Researcher: The target is Peptidase E, and the binder is a nanobody.

Target sequence: MTAQAPTILATCGGLVPGEWSESRYGPLLVEALRLARVPATRRPRVLHVNTAGGDQRSLEGQELEAARIAGADAEHLRFFPHPNAPSLEAAVAGADVVWVSGGSVVNLLAVWRTHGFDSVLRDAWRRGVVLAGGSAGGLCWHTGGVTTSFGPTALAVADGLGLVPGSLAVHYDSDASRRPAYEAAVAGGLLAPGLALDEGTGVVYRDDGDGPVLVDIITERADGRVHRVEPGGSTPLDARLLPGISPTSDS

Starting nanobody: DVQLVESGGGLVQPGGSLRLSCAASGFTFSRYAMGWFRQAPGKEREFIGALLSNGALAYYAVSEKGRFTISRDNSKNTLYLQMNSLRPEDTAVYYCAADSGAVPGTRAEDYDYWGQGTLVTVSS

A model of the two together, with the target as the first chain:
Amino acid sequence: MTAQAPTILATCGGLVPGEWSESRYGPLLVEALRLARVPATRRPRVLHVNTAGGDQRSLEGQELEAARIAGADAEHLRFFPHPNAPSLEAAVAGADVVWVSGGSVVNLLAVWRTHGFDSVLRDAWRRGVVLAGGSAGGLCWHTGGVTTSFGPTALAVADGLGLVPGSLAVHYDSDASRRPAYEAAVAGGLLAPGLALDEGTGVVYRDDGDGPVLVDIITERADGRVHRVEPGGSTPLDARLLPGISPTSDS
Amino acid sequence: DVQLVESGGGLVQPGGSLRLSCAASGFTFSRYAMGWFRQAPGKEREFIGALLSNGALAYYAVSEKGRFTISRDNSKNTLYLQMNSLRPEDTAVYYCAADSGAVPGTRAEDYDYWGQGTLVTVSS
């Protein structure tokens, strides 16, 4: 029952199709809720931050419905056309999990730095708010990675938030430009050694006092892999398959 | 004293069904998520599935593919596991476990309390 050590979950996942709904929380997003260690006497509170995609209204609708189905309470922090909260600190302090969606990591970082939200998130993380996200929302916590923020071919960026000391690649098995860009950037020293995530995979970092370290590798797909990428090459890592999620029929 | 007592195990033929129960006492059952694990000889405990404290959502290992259903009755402090289409590889000791988290853990180390287990043997 210990207060949460600072935790980050970086993924290539998030929402998945629902049976009757457009979307529901997928197993990787539910894992962020589990990592927050919320007592069973209340609902997990999720702050969704969709800056990377420009605060899309359709995604907010999907996230609200998905949270309701999952038994969570969702709120949104927007930055367009201006912050929708008078205190960024208060907005984040009310959350068990901050979940950041994908899009342009470069645009996300520019907006966050303009508003000082990067500092707010670092402080909340130190207090035990779980920081998580998919795609750009997973990459942003690292020192850098490869991104399609500038166009359809992935390029390296090295000015991430650096909460995690390594780099990250995402969409590694579904965007053919990612692997060559990432391997070259790591081999050439532009990016620190790091991890590459196939679709549907995730990695958990925890800081137990000596900086964040990788503590878990998870997947919602049996064939999903995470790869450790170093200047000398890459190595696939085993991932723990997460359970599926079902509403009960009559309990 | 916290107690979790599994029952309903036994010998069943392949293709058969079996319903396990777990009677809980010594803690506030409605405040805990409840899970089922199993352990075949020579293997580690394997997560089967878990159910929220209010029973609204269940989490199942992908390998179960709809053969197993977890339910609970908070008025009777009892957790259930309905197992259908049983196979010889389902032979194991089945354990119930309790987790105080809103979203139940998927690993044995996440659970606070454990039963002693009930043996299920699937054999012709």

What does the site look like?

Modeller: Numbering each chain sequentially, without an antibody scheme, the target offers helical patches around L33 and A70, a loop from R37 to P44, and a strand from G244 to P247. The nanobody's CDR2 pairs with that strand, while CDR3 lies along the loop and the L33 helix. All structures and effects on binding here are predictions, not laboratory measurements.

Researcher: In CDR1, R31 rests against target T41. What does R31D do?

Modeller: It ranks higher and becomes the best design so far. Aspartate keeps the same contact, so charge may be the reason: this target loop carries R37, R42 and R43, which should suit an acid better than another arginine.

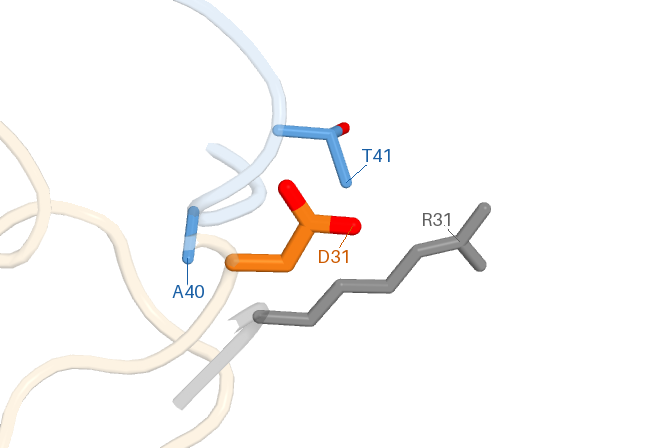
R31D beside target A40 and T41, with the old side chain gray, the new one orange and target residues blue. The close-ups each come from a single predicted structure, whose polar contacts are dashed; a bond that most other predictions lack is treated as absent in the text.

Researcher: Its neighbour Y32 only grazes target A40. What about Y32F?

Modeller: The edit is predicted to be neutral, so tyrosine stays. Phenylalanine makes the same faint contact, suggesting that the hydroxyl contributes little.

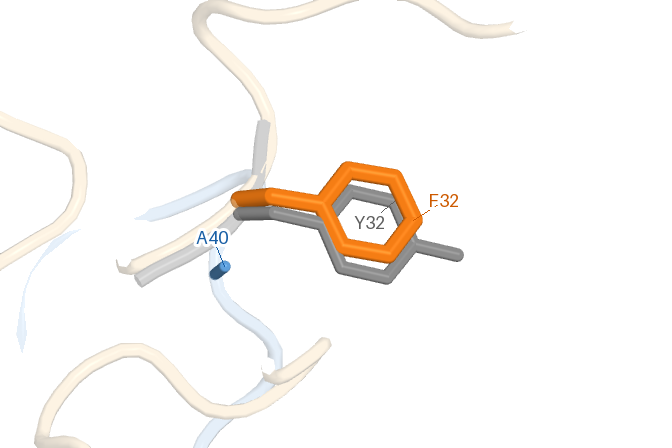
Y32F beside target A40.

Researcher: In CDR3, R107 lies against target R240, close to both its positive charge and that of target R34. How does R107Y fare?

Modeller: It ranks about level and is not kept. Tyrosine removes the like-charge pairing, stays against target R240 and hydrogen-bonds to it. These contacts don't explain the lack of gain.

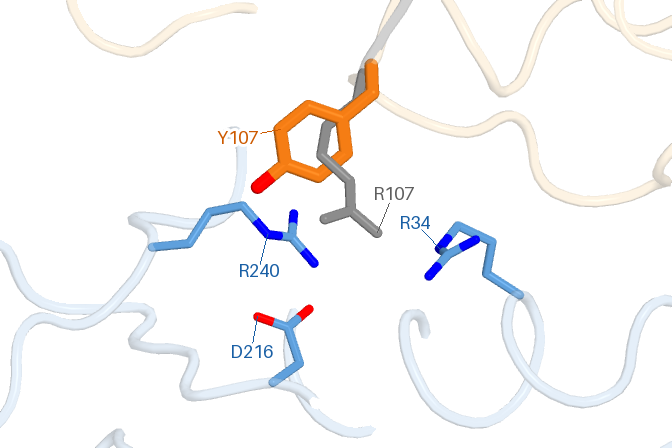
R107Y with target R34, D216 and R240.

Researcher: Binder P104 just brushes target R34. What happens with P104D?

Modeller: That variant ranks far lower, and its placement on the target is too uncertain to read contacts from. Proline restricts the backbone, so it may hold CDR3 in a shape that a complementary charge cannot make up for.

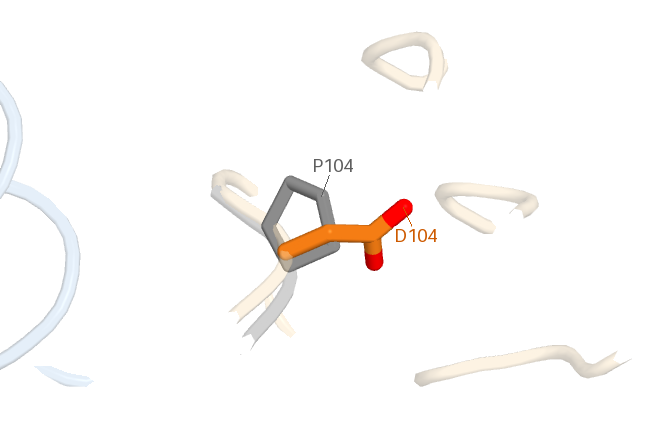
P104D, with no target residue near enough to be drawn.

Researcher: Back at binder R107, near target R34 and R240, what does R107Q give?

Modeller: It is predicted to be tolerated, without benefit, so arginine remains. Glutamine has no consistent target contact. With three such different side chains ranking alike, this position probably contributes little.

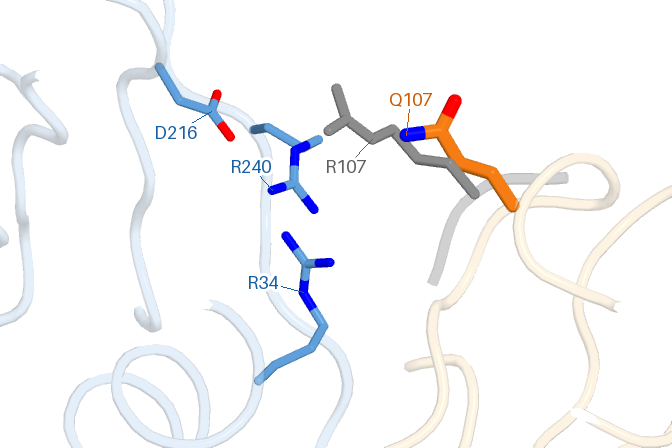
R107Q with target R34, D216 and R240.

Researcher: In CDR2, L57 nestles among target A70, I245 and P247. And L57P?

Modeller: The edit is predicted to be deleterious. Proline retains only the I245 contact. Binder Y60 gains contact with target S246, but binder G55 and A56 lose backbone hydrogen bonds to target T248. Proline probably both covers less surface and disturbs the strand pairing.

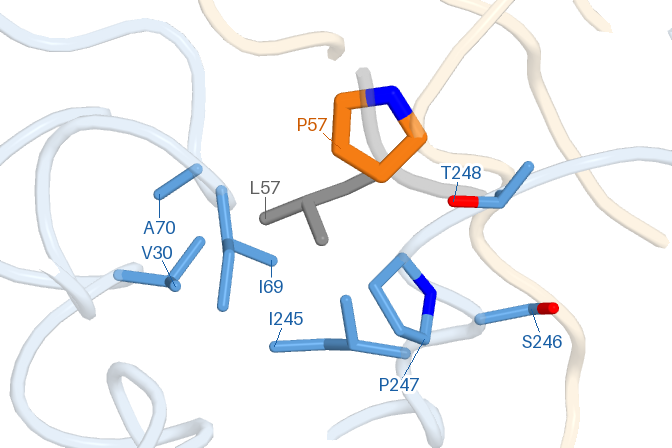
L57P with target residues including A70 and I245 through T248.

Researcher: Binder V103 sits against target L33 and R34. How does V103E compare?

Modeller: It ranks lower. Glutamate touches both residues, while binder P104 gains a backbone hydrogen bond to target R34 and binder Y60 meets target S246. However, binder S53 loses its hydrogen bond to target A40, and binder L57 leaves target I245. Burying a polar group beside leucine may cost more than the nearby arginine repays.

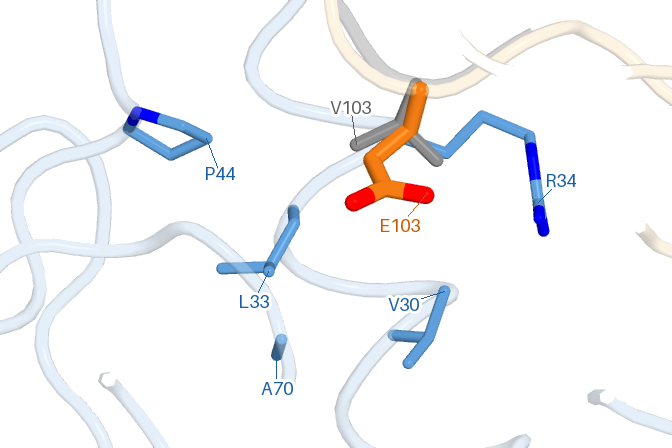
V103E with target residues including L33 and R34.

Researcher: Binder S53 touches target A40 and hydrogen-bonds to its backbone. What follows from S53N?

Modeller: It is predicted to be damaging. Asparagine keeps the hydrogen bond but loses the snug contact, which suggests that the smaller serine fits this loop better.

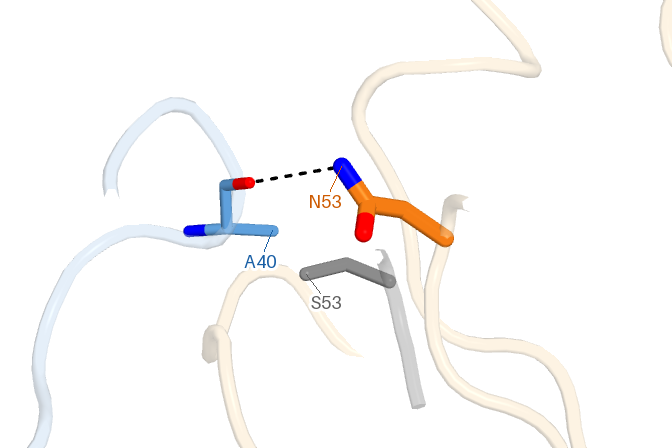
S53N beside target A40.

Researcher: What about L57V, where the binder's leucine meets target A70, I245 and P247?

Modeller: This variant ranks lower, so leucine stays. Valine touches target I69 and A70, and binder Y59 gains contact with A70 and a hydrogen bond to its backbone. The strand pairing shifts: binder A58 bonds to target T248 instead of S246, while binder G55 and A56 lose bonds to T248. As with proline, losing leucine's reach seems to unsettle the alignment.

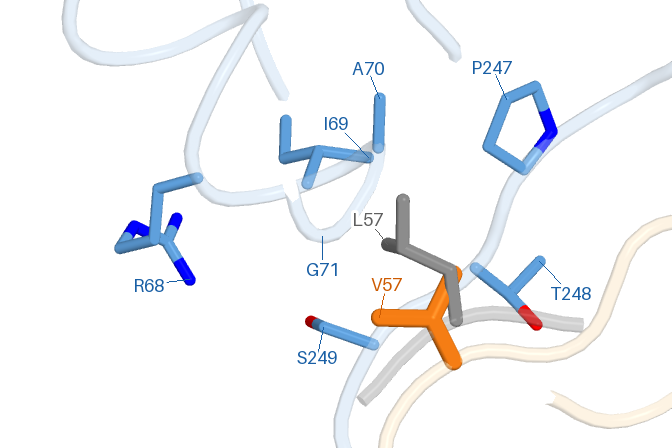
L57V, with the old binder laid onto the new pose, near target I69, A70, P247 and T248.

Researcher: And P104W, replacing the binder proline that skims target R34?

Modeller: It is predicted to be strongly deleterious, and no reliable binding arrangement emerges. A small acid and a large aromatic both fare badly, supporting the inference that proline matters for loop shape.

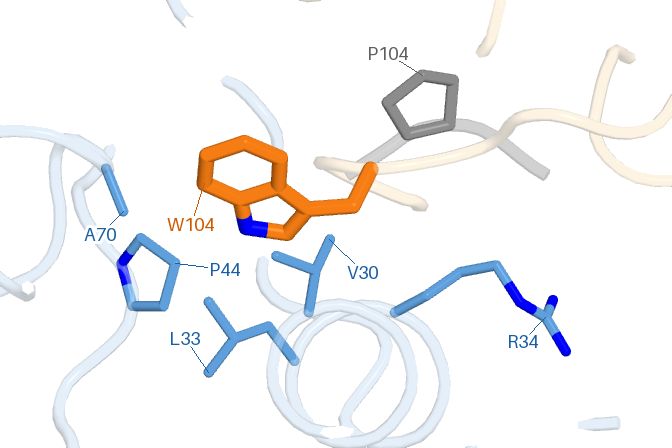
P104W with target V30, L33, R34, P44 and A70.

Researcher: In CDR3, G101 has only glancing contact with target V38, P39 and A40. What does G101S do?

Modeller: It is predicted to be beneficial and joins R31D in the best design so far. The contacts stay just as light and don't explain the gain. Serine might steady the loop, being less flexible than glycine.

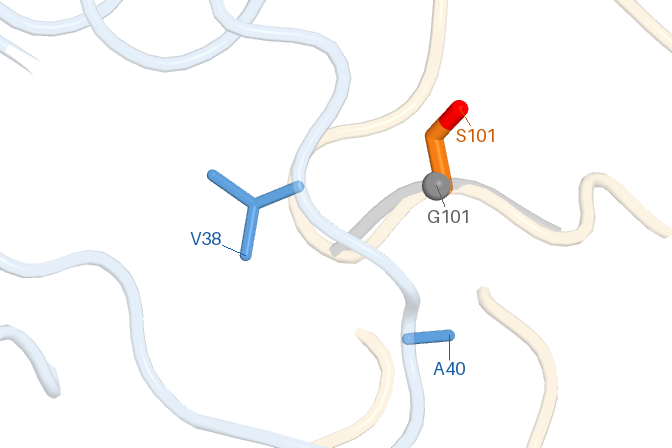
G101S beside target V38 and A40.

Researcher: With that serine hardly reaching the same target residues, how does S101Y do?

Modeller: It ranks higher and is carried forward. Tyrosine lies against target M1 and R37 and hydrogen-bonds to R37. Its ring offers a broad surface to those long side chains, so the likely benefit is an extended interface.

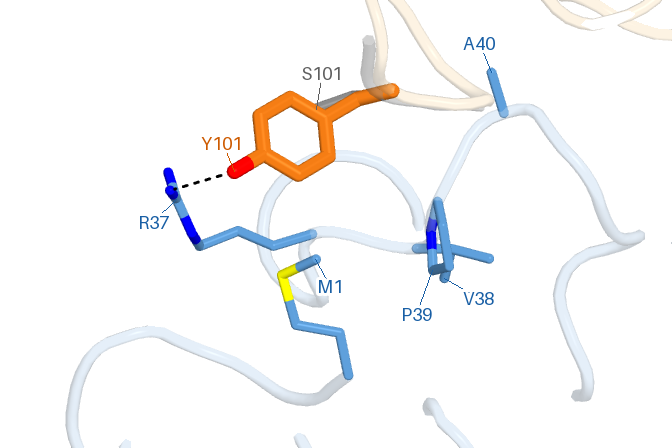
S101Y with target M1 and R37 through A40.

Researcher: Returning to binder V103, against target L33 and R34, what about V103Q?

Modeller: It ranks far lower than the best design so far. Both contacts persist, binder A102 meets target P44, and binder P104 gains a backbone hydrogen bond to target R34. But binder S53 loses its close fit against target A40, and binder N54 its hydrogen bond to the backbone of target G71. Glutamine and glutamate are both longer and more polar than valine, so this spot probably prefers a compact hydrophobic group.

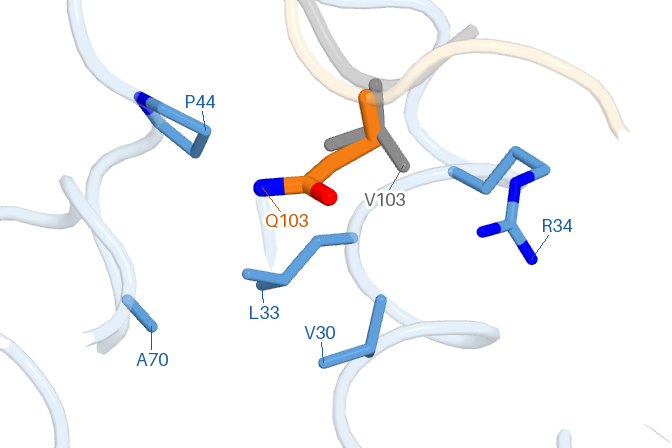
V103Q with target residues including L33, R34 and P44.

Researcher: Binder Y32 is still at the fringe of target A40. What does Y32L change?

Modeller: The ranking is essentially unchanged, and the edit is not kept. Leucine grazes A40 too, so the aromatic ring appears dispensable.

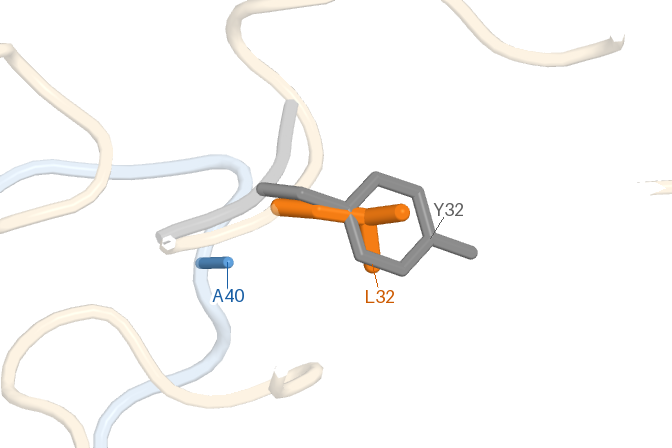
Y32L beside target A40.

Researcher: Binder S100 shares a backbone-to-backbone hydrogen bond with target A40. And S100N?

Modeller: It is predicted to be neutral, so serine stays. The bond survives, and binder A102 gains contact with target P44. Either side chain presumably serves because the backbone makes the bond.

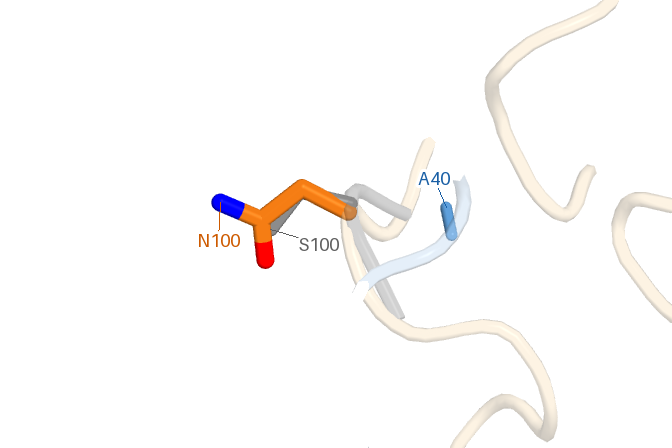
S100N beside target A40.

Researcher: Which design ranks highest overall?

Modeller: The one carrying R31D and G101Y, the latter reached through serine. It ranks far higher than the start, and its interface is predicted with confidence.

Its sequence is: DVQLVESGGGLVQPGGSLRLSCAASGFTFSDYAMGWFRQAPGKEREFIGALLSNGALAYYAVSEKGRFTISRDNSKNTLYLQMNSLRPEDTAVYYCAADSYAVPGTRAEDYDYWGQGTLVTVSS

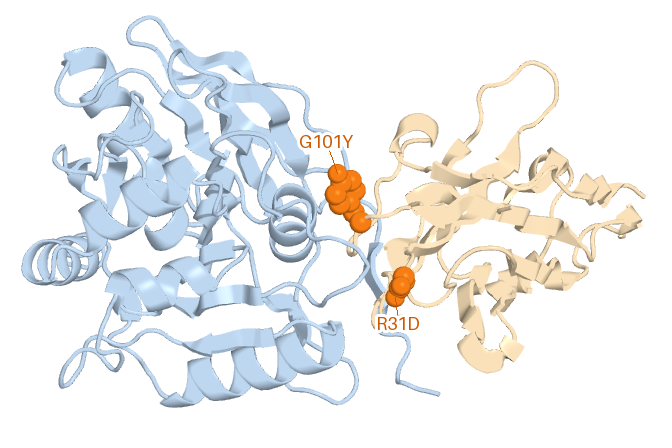
The final complex, with the target pale blue, the binder pale orange and side chains that differ from the start as orange spheres.

Researcher: What does this target want from a binder?

Modeller: The predictions favor two stretches of backbone pairing: binder A56, A58 and Y60 with target T248, S246 and G244, and binder S100 and A102 with target A40 and V38. Around these, they favor a binder with leucine's hydrophobic reach at 57, a small hydrogen-bonding serine at 53, compact valine at 103 and proline at 104. Along the target's arginine-rich loop, they prefer aspartate at binder position 31 and tyrosine at 101.

Binder positions 32, 100 and 107 tolerate the alternatives tried. The predictions argue against proline or valine at 57, asparagine at 53, longer polar side chains at 103, and giving up the proline at 104.